# Binding a SnoaL-like domain, one mutant at a time

How does a small helical protein hold on to a surface that mixes alanine, leucine and proline with polar side chains and loop backbone? It must bury nonpolar surface while supplying partners for the polar groups it covers. Here the target is a SnoaL-like domain-containing protein, and every mutation is made in an 80-residue minibinder. The complexes are computer models, and the outcomes drawn from them are predictions, not measurements.

Target sequence: MNANQDTLAMLTERLAALEAESAVRRTMARYMALCDVPSGVLEGETLAALFCANAIWEGIGPQYANKFGRLTGHAEILAMLTRYLPPSPHFSVNVHFLTSESIDVQGASAKGRWIMLQASGYVDAPAELISARLEVDFAPADNGRDWFITHFRTERLFDAPWQVNARKPHP

Starting binder: GENERRTRRMIARALRGKSPDEQIENLRLIIEERKIQLEVAEKGGEPPDLIRQIRELLDETEKALAEAEVRRAAADAASQ

A model of the two together, with the target as the first chain:
């Protein structure tokens, strides 16, 4: 292999790593938007597409290990994630913010970390802000473009009361 | 109403600009997700109106899948 072919191979690998990082970021943005109420994604996207078939989703730490445990595969994960989504009237509003992003791509795997803030308004309960640390593993999906979640870990950091500003308090 | 309109938009986006194989895969994923949602709602004893809304979304998506499968079969036959 001559020097020009070596350079092309190196640049191709670096571009692939950057494209993987972009795909990971896109998957996490889609995940959060699909969990939002009202939904923040374009119609036609699904939570099912974001997880590999044998993915793990788990709560860790003293609060979330007990609340969520460890879920494996589409049936368990989607049952938990879709339980309170429309048409269910559970949330009046549920908005997720991803911050403090760190994504590390290593060949055909990636690991991402975020601090998430969530503003939740409920039909039948007081509203709250929830913060969690997310540690998520990814691999390439079969479509050659997307990366999907292989292991999702969430640890609650804090929660706090919140009042939805879009409406005045009841007397 | 509103849920029916949302479902039609979801199906349209699953189809728009996609190959026949991609359309079928996207529709299968939507169906998988809605079947799981329906099962949870039924086992959880949710109100009949909510269960009916989820069933209607699922039925409409299954119809779209059947139509996409017919379109793929017609496209395959035309290429022979």
């Amino acid at each position: 292999m001559n020097a020009n072919q070596d350079t092309l191979a190196m640049l191709t690998e670096r571009l692939a790593a950057l494209e993987a990082e972009s795909a990971v970021r896109r998957t996490m943005a889609r995940y959060m938007a699909l969990c939002d109420v009202p939904s923040g994604v374009l119609e036609g996207e699904t939570l099912a597409a974001l997880f590999c078939a044998n993915a793990i989703w788990e709560g860790i730490g003293p609060q979330y290990a007990n609340k969520f445990g460890r879920l494996t595969g589409h049936a368990e994960i989607l049952a938990m994630l879709t339980r309170y989504l429309p048409p269910s009237p559970h949330f009046s509003v549920n908005v997720h913010f991803l911050t403090s992003e760190s994504i590390d791509v290593q060949g055909a795997s990636a690991k991402g970390r975020w601090i998430m803030l969530q503003a939740s308004g409920y039909v039948d309960a007081p509203a709250e802000l929830i913060s969690a640390r997310l540690e998520v593993d990814f691999a390439p999906a079969d479509n050659g473009r997307d990366w999907f979640i292989t292991h999702f870990r969430t640890e609650r950091l804090f929660d706090a009361p919140w009042q939805v500003n879009a409406r005045k308090p009841h007397p | 109403g509103e849920n029916e309109r949302r479902t039609r938009r979801m199906i349209a986006r699953a189809l728009r600009g996609k190959s026949p194989d991609e359309q079928i895969e996207n529709l299968r994923l939507i169906i998988e997700e809605r079947k799981i949602q329906l099962e949870v709602a039924e086992k959880g004893g949710e109100p009949p109106d909510l269960i009916r809304q989820i069933r209607e979304l699922l039925d409409e998506t299954e119809k779209a899948l059947a139509e996409a499968e017919v379109r793929r079969a017609a496209a395959d036959a035309a290429s022979q």

## 1. L29I and Q37M

What happens when L29I and Q37M enter helix 2 together? The predicted effect is strongly negative. Originally, L29 rests against target A48 and A49, while Q37 touches target T82 and hydrogen-bonds to the P86 backbone. The mutant cannot be placed reliably. Isoleucine moves a branch toward the backbone and methionine gives up a polar amide, so either could be responsible.

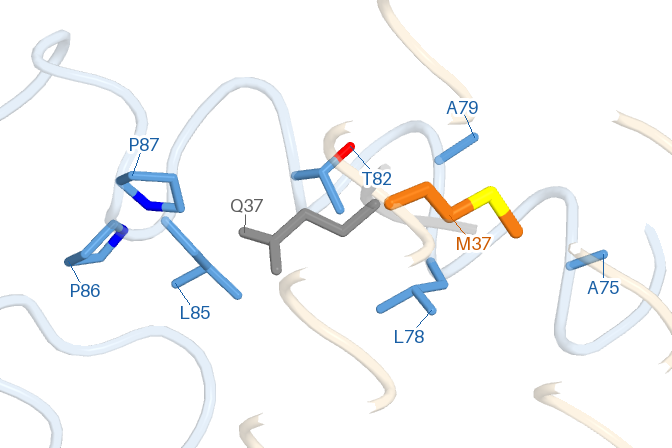
Q37M near target T82, L85 and P86, with the old side chain gray, the new one orange and target residues blue. Here and below, any dashes link polar atoms that lie close in one sampled model; the discussion ignores those that don't recur across predictions.

## 2. E33R

How does E33R, in helix 2, fare? It is predicted to be highly deleterious. E33 touches target T82 and hydrogen-bonds to the backbone of L47 and A48, where a target helix begins. Such helix ends expose NH groups that suit a carboxylate. Arginine brings donors and positive charge instead, which may explain why no convincing complex emerges.

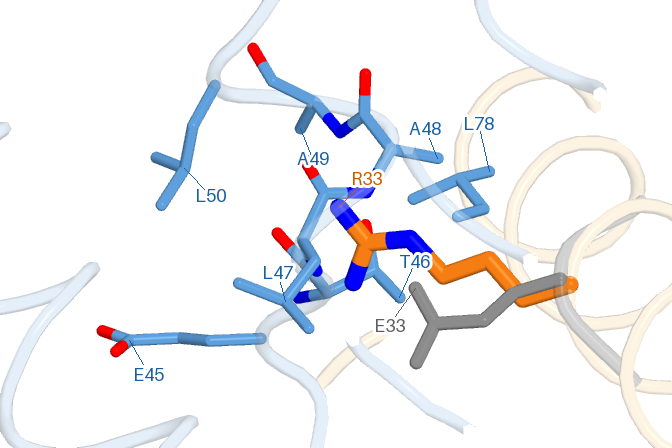
E33R laid onto the earlier design's pose, near target T46, L47 and A48.

## 3. I36K

What does I36K do in helix 2? Its predicted effect is sharply negative. I36 lies against target A75, L78 and A79, whereas the lysine mutant finds no dependable position. These nonpolar side chains probably offer a charge nothing in exchange for lost water.

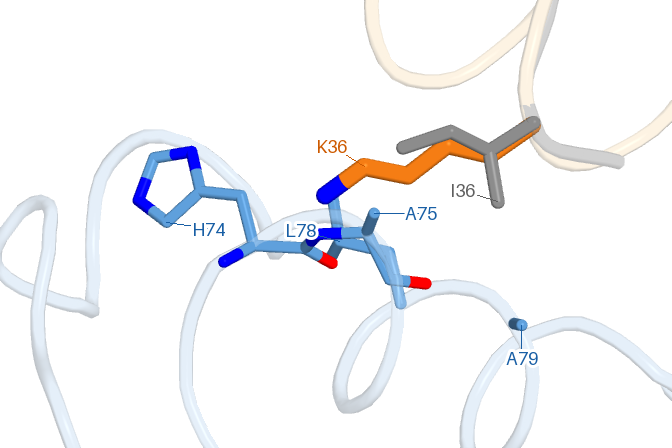
I36K laid onto the earlier design's pose, beside target A75, L78 and A79.

## 4. E33S

What about E33S? This too is predicted to be highly deleterious. Serine only grazes target A48 and L78, and the backbone hydrogen bonds vanish. Although polar, it is uncharged and apparently too short.

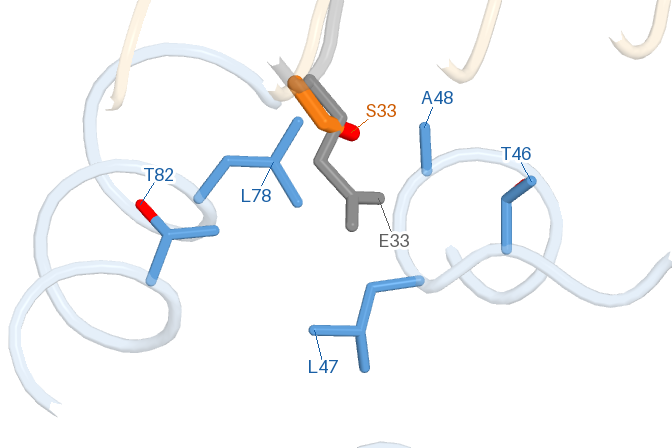
E33S with target L47, A48, L78 and T82.

## 5. R9I

What follows from R9I in helix 1? The predicted effect is negative. R9 brushes target E43, while isoleucine makes no lasting contact, and a new contact between binder N3 and target P87 does not compensate. Losing charge attraction may contribute, but so faint a contact explains little.

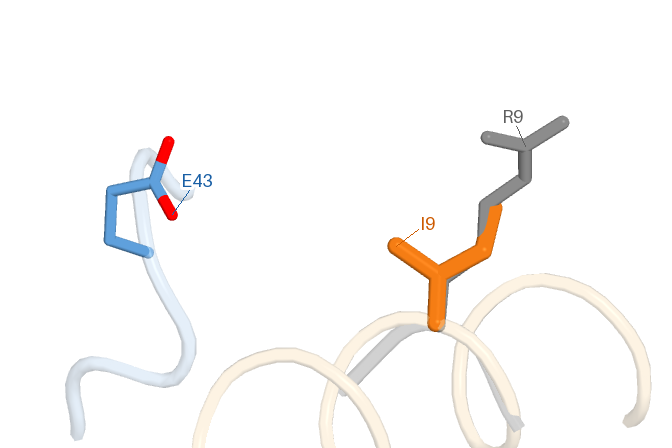
R9I and target E43.

## 6. I30F

How does helix 2 respond to I30F? The mutation is predicted to be neutral, and is not kept. Both side chains lean on target T46, while binder E33 trades target T82 for L78. There seems to be room for a ring, but no reward.

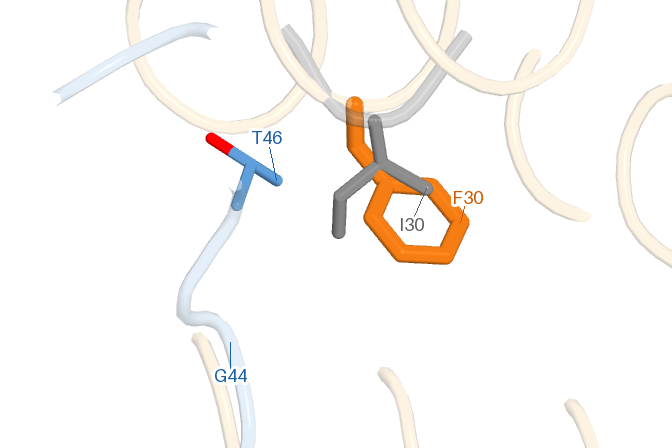
I30F beside target G44 and T46.

## 7. E33L

Where does E33L leave the design? The predicted effect is strongly negative, with no trustworthy binding arrangement. Leucine has bulk but cannot reproduce glutamate's hydrogen bonds to target L47 and A48, so filling space appears insufficient.

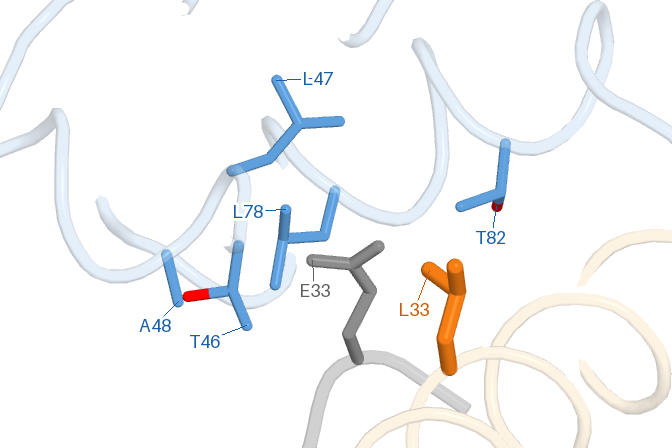
E33L with target T46, L47 and A48.

## 8. Q37V and L57S

What comes of pairing Q37V in helix 2 with L57S in helix 3? The pair is predicted to be neutral, so the starting binder remains the best design so far. Valine loses the hydrogen bond to target P86 and only skims T82. Binder V40 picks up T82, and E33 shifts from T82 to L78. Position 57 makes no sustained target contact either way. The Q37 hydrogen bond looks dispensable, at least in this combination.

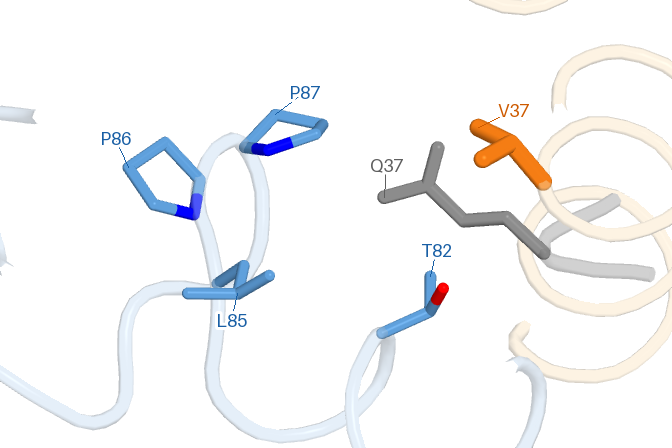
Q37V near target T82, L85 and P86.

## 9. L29V

What does L29V do alone? It is predicted to be severely deleterious. Leucine's fit against target A48 and A49 gives way to an uncertain placement of the binder. Valine is shorter and, like isoleucine in mutant 1, branches at the beta carbon, a shape that may sit poorly here.

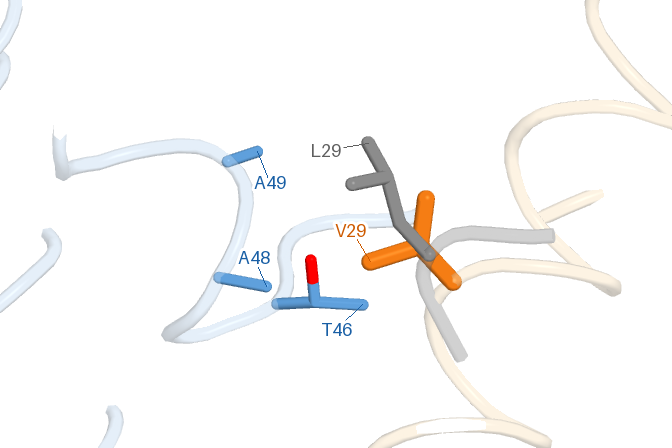
L29V beside target T46, A48 and A49.

## 10. R13N

How does R13N, in helix 1, compare? The predicted effect is positive, and this mutant becomes the best design so far. Asparagine touches target E43 just as arginine does, while binder I36 loses target A75. The contacts do not explain the gain.

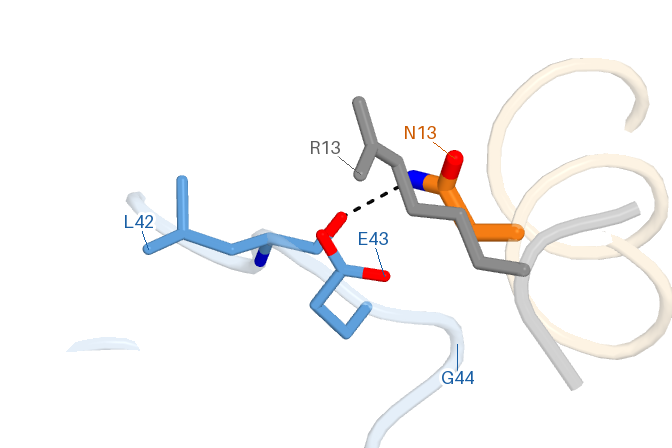
R13N near target L42, E43 and G44.

## 11. L29R

With N13 in place, what does L29R do? It is predicted to be deleterious. Leucine now touches target T46 and A49, but arginine keeps only T46. Binder E32 loses its hydrogen bond to target H74, although N13 gains target L42. Arginine's flexible stem may partly mimic leucine without covering the alanine.

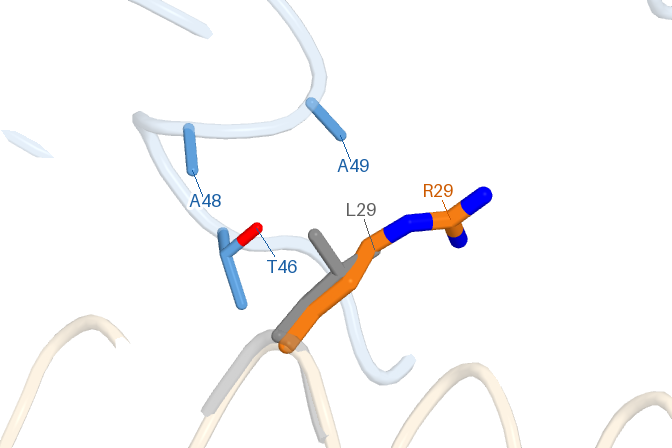
L29R beside target T46, A48 and A49.

## 12. I36L

What is the result of I36L? The predicted effect is strongly negative. Leucine retains isoleucine's contacts with target L78 and A79 and even adds A75, so the contacts alone do not explain the drop. Because the residues are isomers, branch position is a plausible cause.

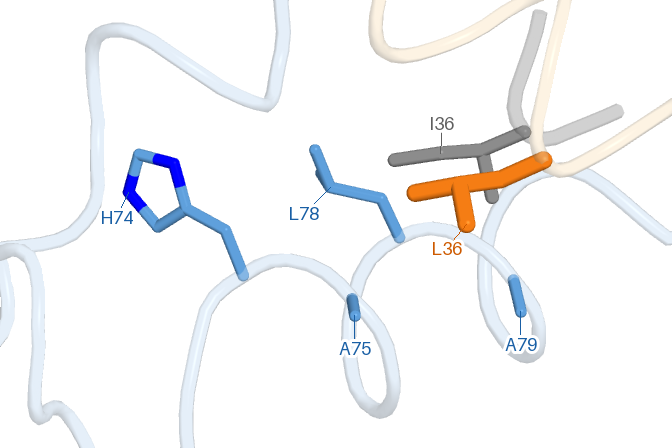
I36L against target A75, L78 and A79.

## 13. E33Q

How does E33Q perform? It is predicted to be highly deleterious. Glutamate here touches target T46 and L47 and hydrogen-bonds to the L47 and A48 backbone. Glutamine keeps the L47 bond and touches T82, but loses the A48 bond. With size nearly unchanged, the charged carboxylate looks like the feature that all the replacements lack.

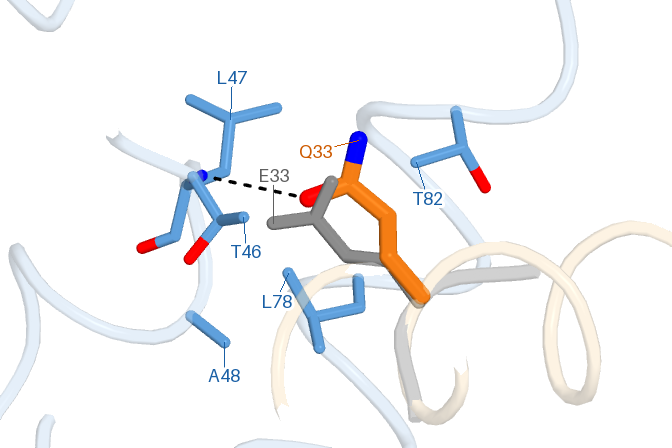
E33Q with target L47, A48 and T82.

## 14. I36V

What changes with I36V? The mutation is predicted to be beneficial and joins R13N in the best design so far. Valine preserves the contacts with target L78 and A79. Elsewhere, binder N13 gains a hydrogen bond to the target E43 backbone, and binder I30 reaches target G44. Unlike lysine or leucine, valine keeps the beta branch, and its smaller size may let the helix settle better.

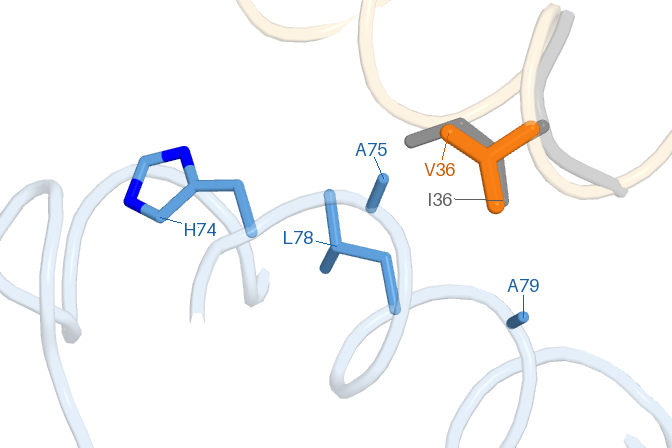
I36V against target L78 and A79.

## 15. Q37W and L50F

What do Q37W in helix 2 and L50F in helix 3 do together? Their predicted effect is negative. Tryptophan touches target T82 and P87 but forfeits glutamine's hydrogen bonds, here to the T82, L85 and P86 backbone. Phenylalanine keeps target P87 but loses S88. Binder I30, E33 and R34 also lose contacts with target G44, T82 and the P86 backbone, respectively. The rings may crowd the interface, though neither can be singled out.

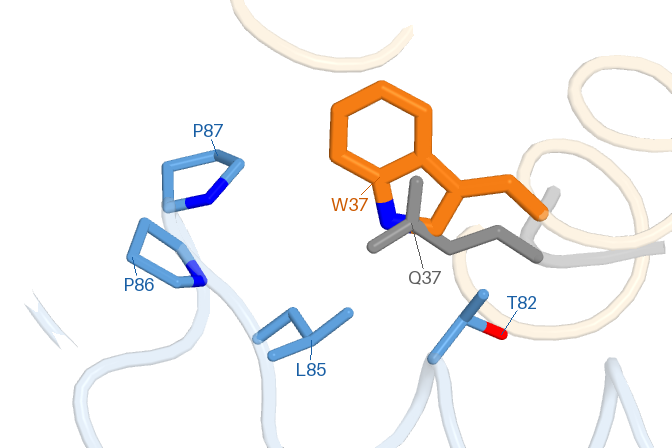
Q37W near target T82, L85, P86 and P87.

## 16. N26I and L50V

What about N26I in helix 2 with L50V in helix 3? The pair is predicted to be beneficial, and both mutations are kept. Asparagine has no stable target contact, whereas isoleucine reaches target G44. Valine retains leucine's contacts with target P87 and S88. Binder V40 gains target R83, and binder E46 hydrogen-bonds to S88. At target E43, binder R9 loses its contact and salt bridge, and N13 its backbone hydrogen bond. Added nonpolar contact and a snugger loop fit could each contribute, and their shares are unknown.

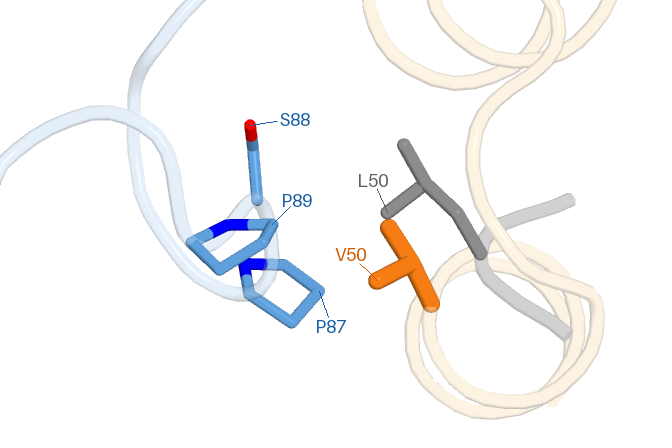
L50V beside target P87, S88 and P89.

## What this target wants

The best design overall carries R13N, N26I, I36V and L50V. It is predicted to bind far better than the start, with a confidently modeled interface.

Final binder: GENERRTRRMIANALRGKSPDEQIEILRLIIEERKVQLEVAEKGGEPPDVIRQIRELLDETEKALAEAEVRRAAADAASQ

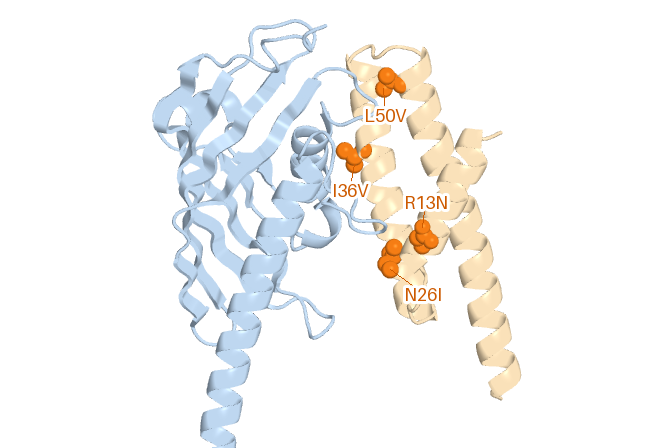
The final complex, with the target pale blue, the binder pale orange and side chains that differ from the start as orange spheres.

The predictions favor an interface carried by binder helix 2. They call for glutamate at 33 to meet the target's L47 and A48 backbone, leucine at 29 against target A48 and A49, and a small, beta-branched valine at 36 against target L78 and A79. Binder E32 also hydrogen-bonds to target H74, though it is never varied.

At the edges, they favor asparagine at 13 beside target E43 and, as a pair, isoleucine at 26 and valine at 50, against target G44 and the P87 loop, respectively. Positions 30 and 37 appear more forgiving. The models argue against replacing E33, shortening or charging L29, placing leucine or lysine at 36, swapping R9 for isoleucine, and adding aromatic rings at 37 and 50 together.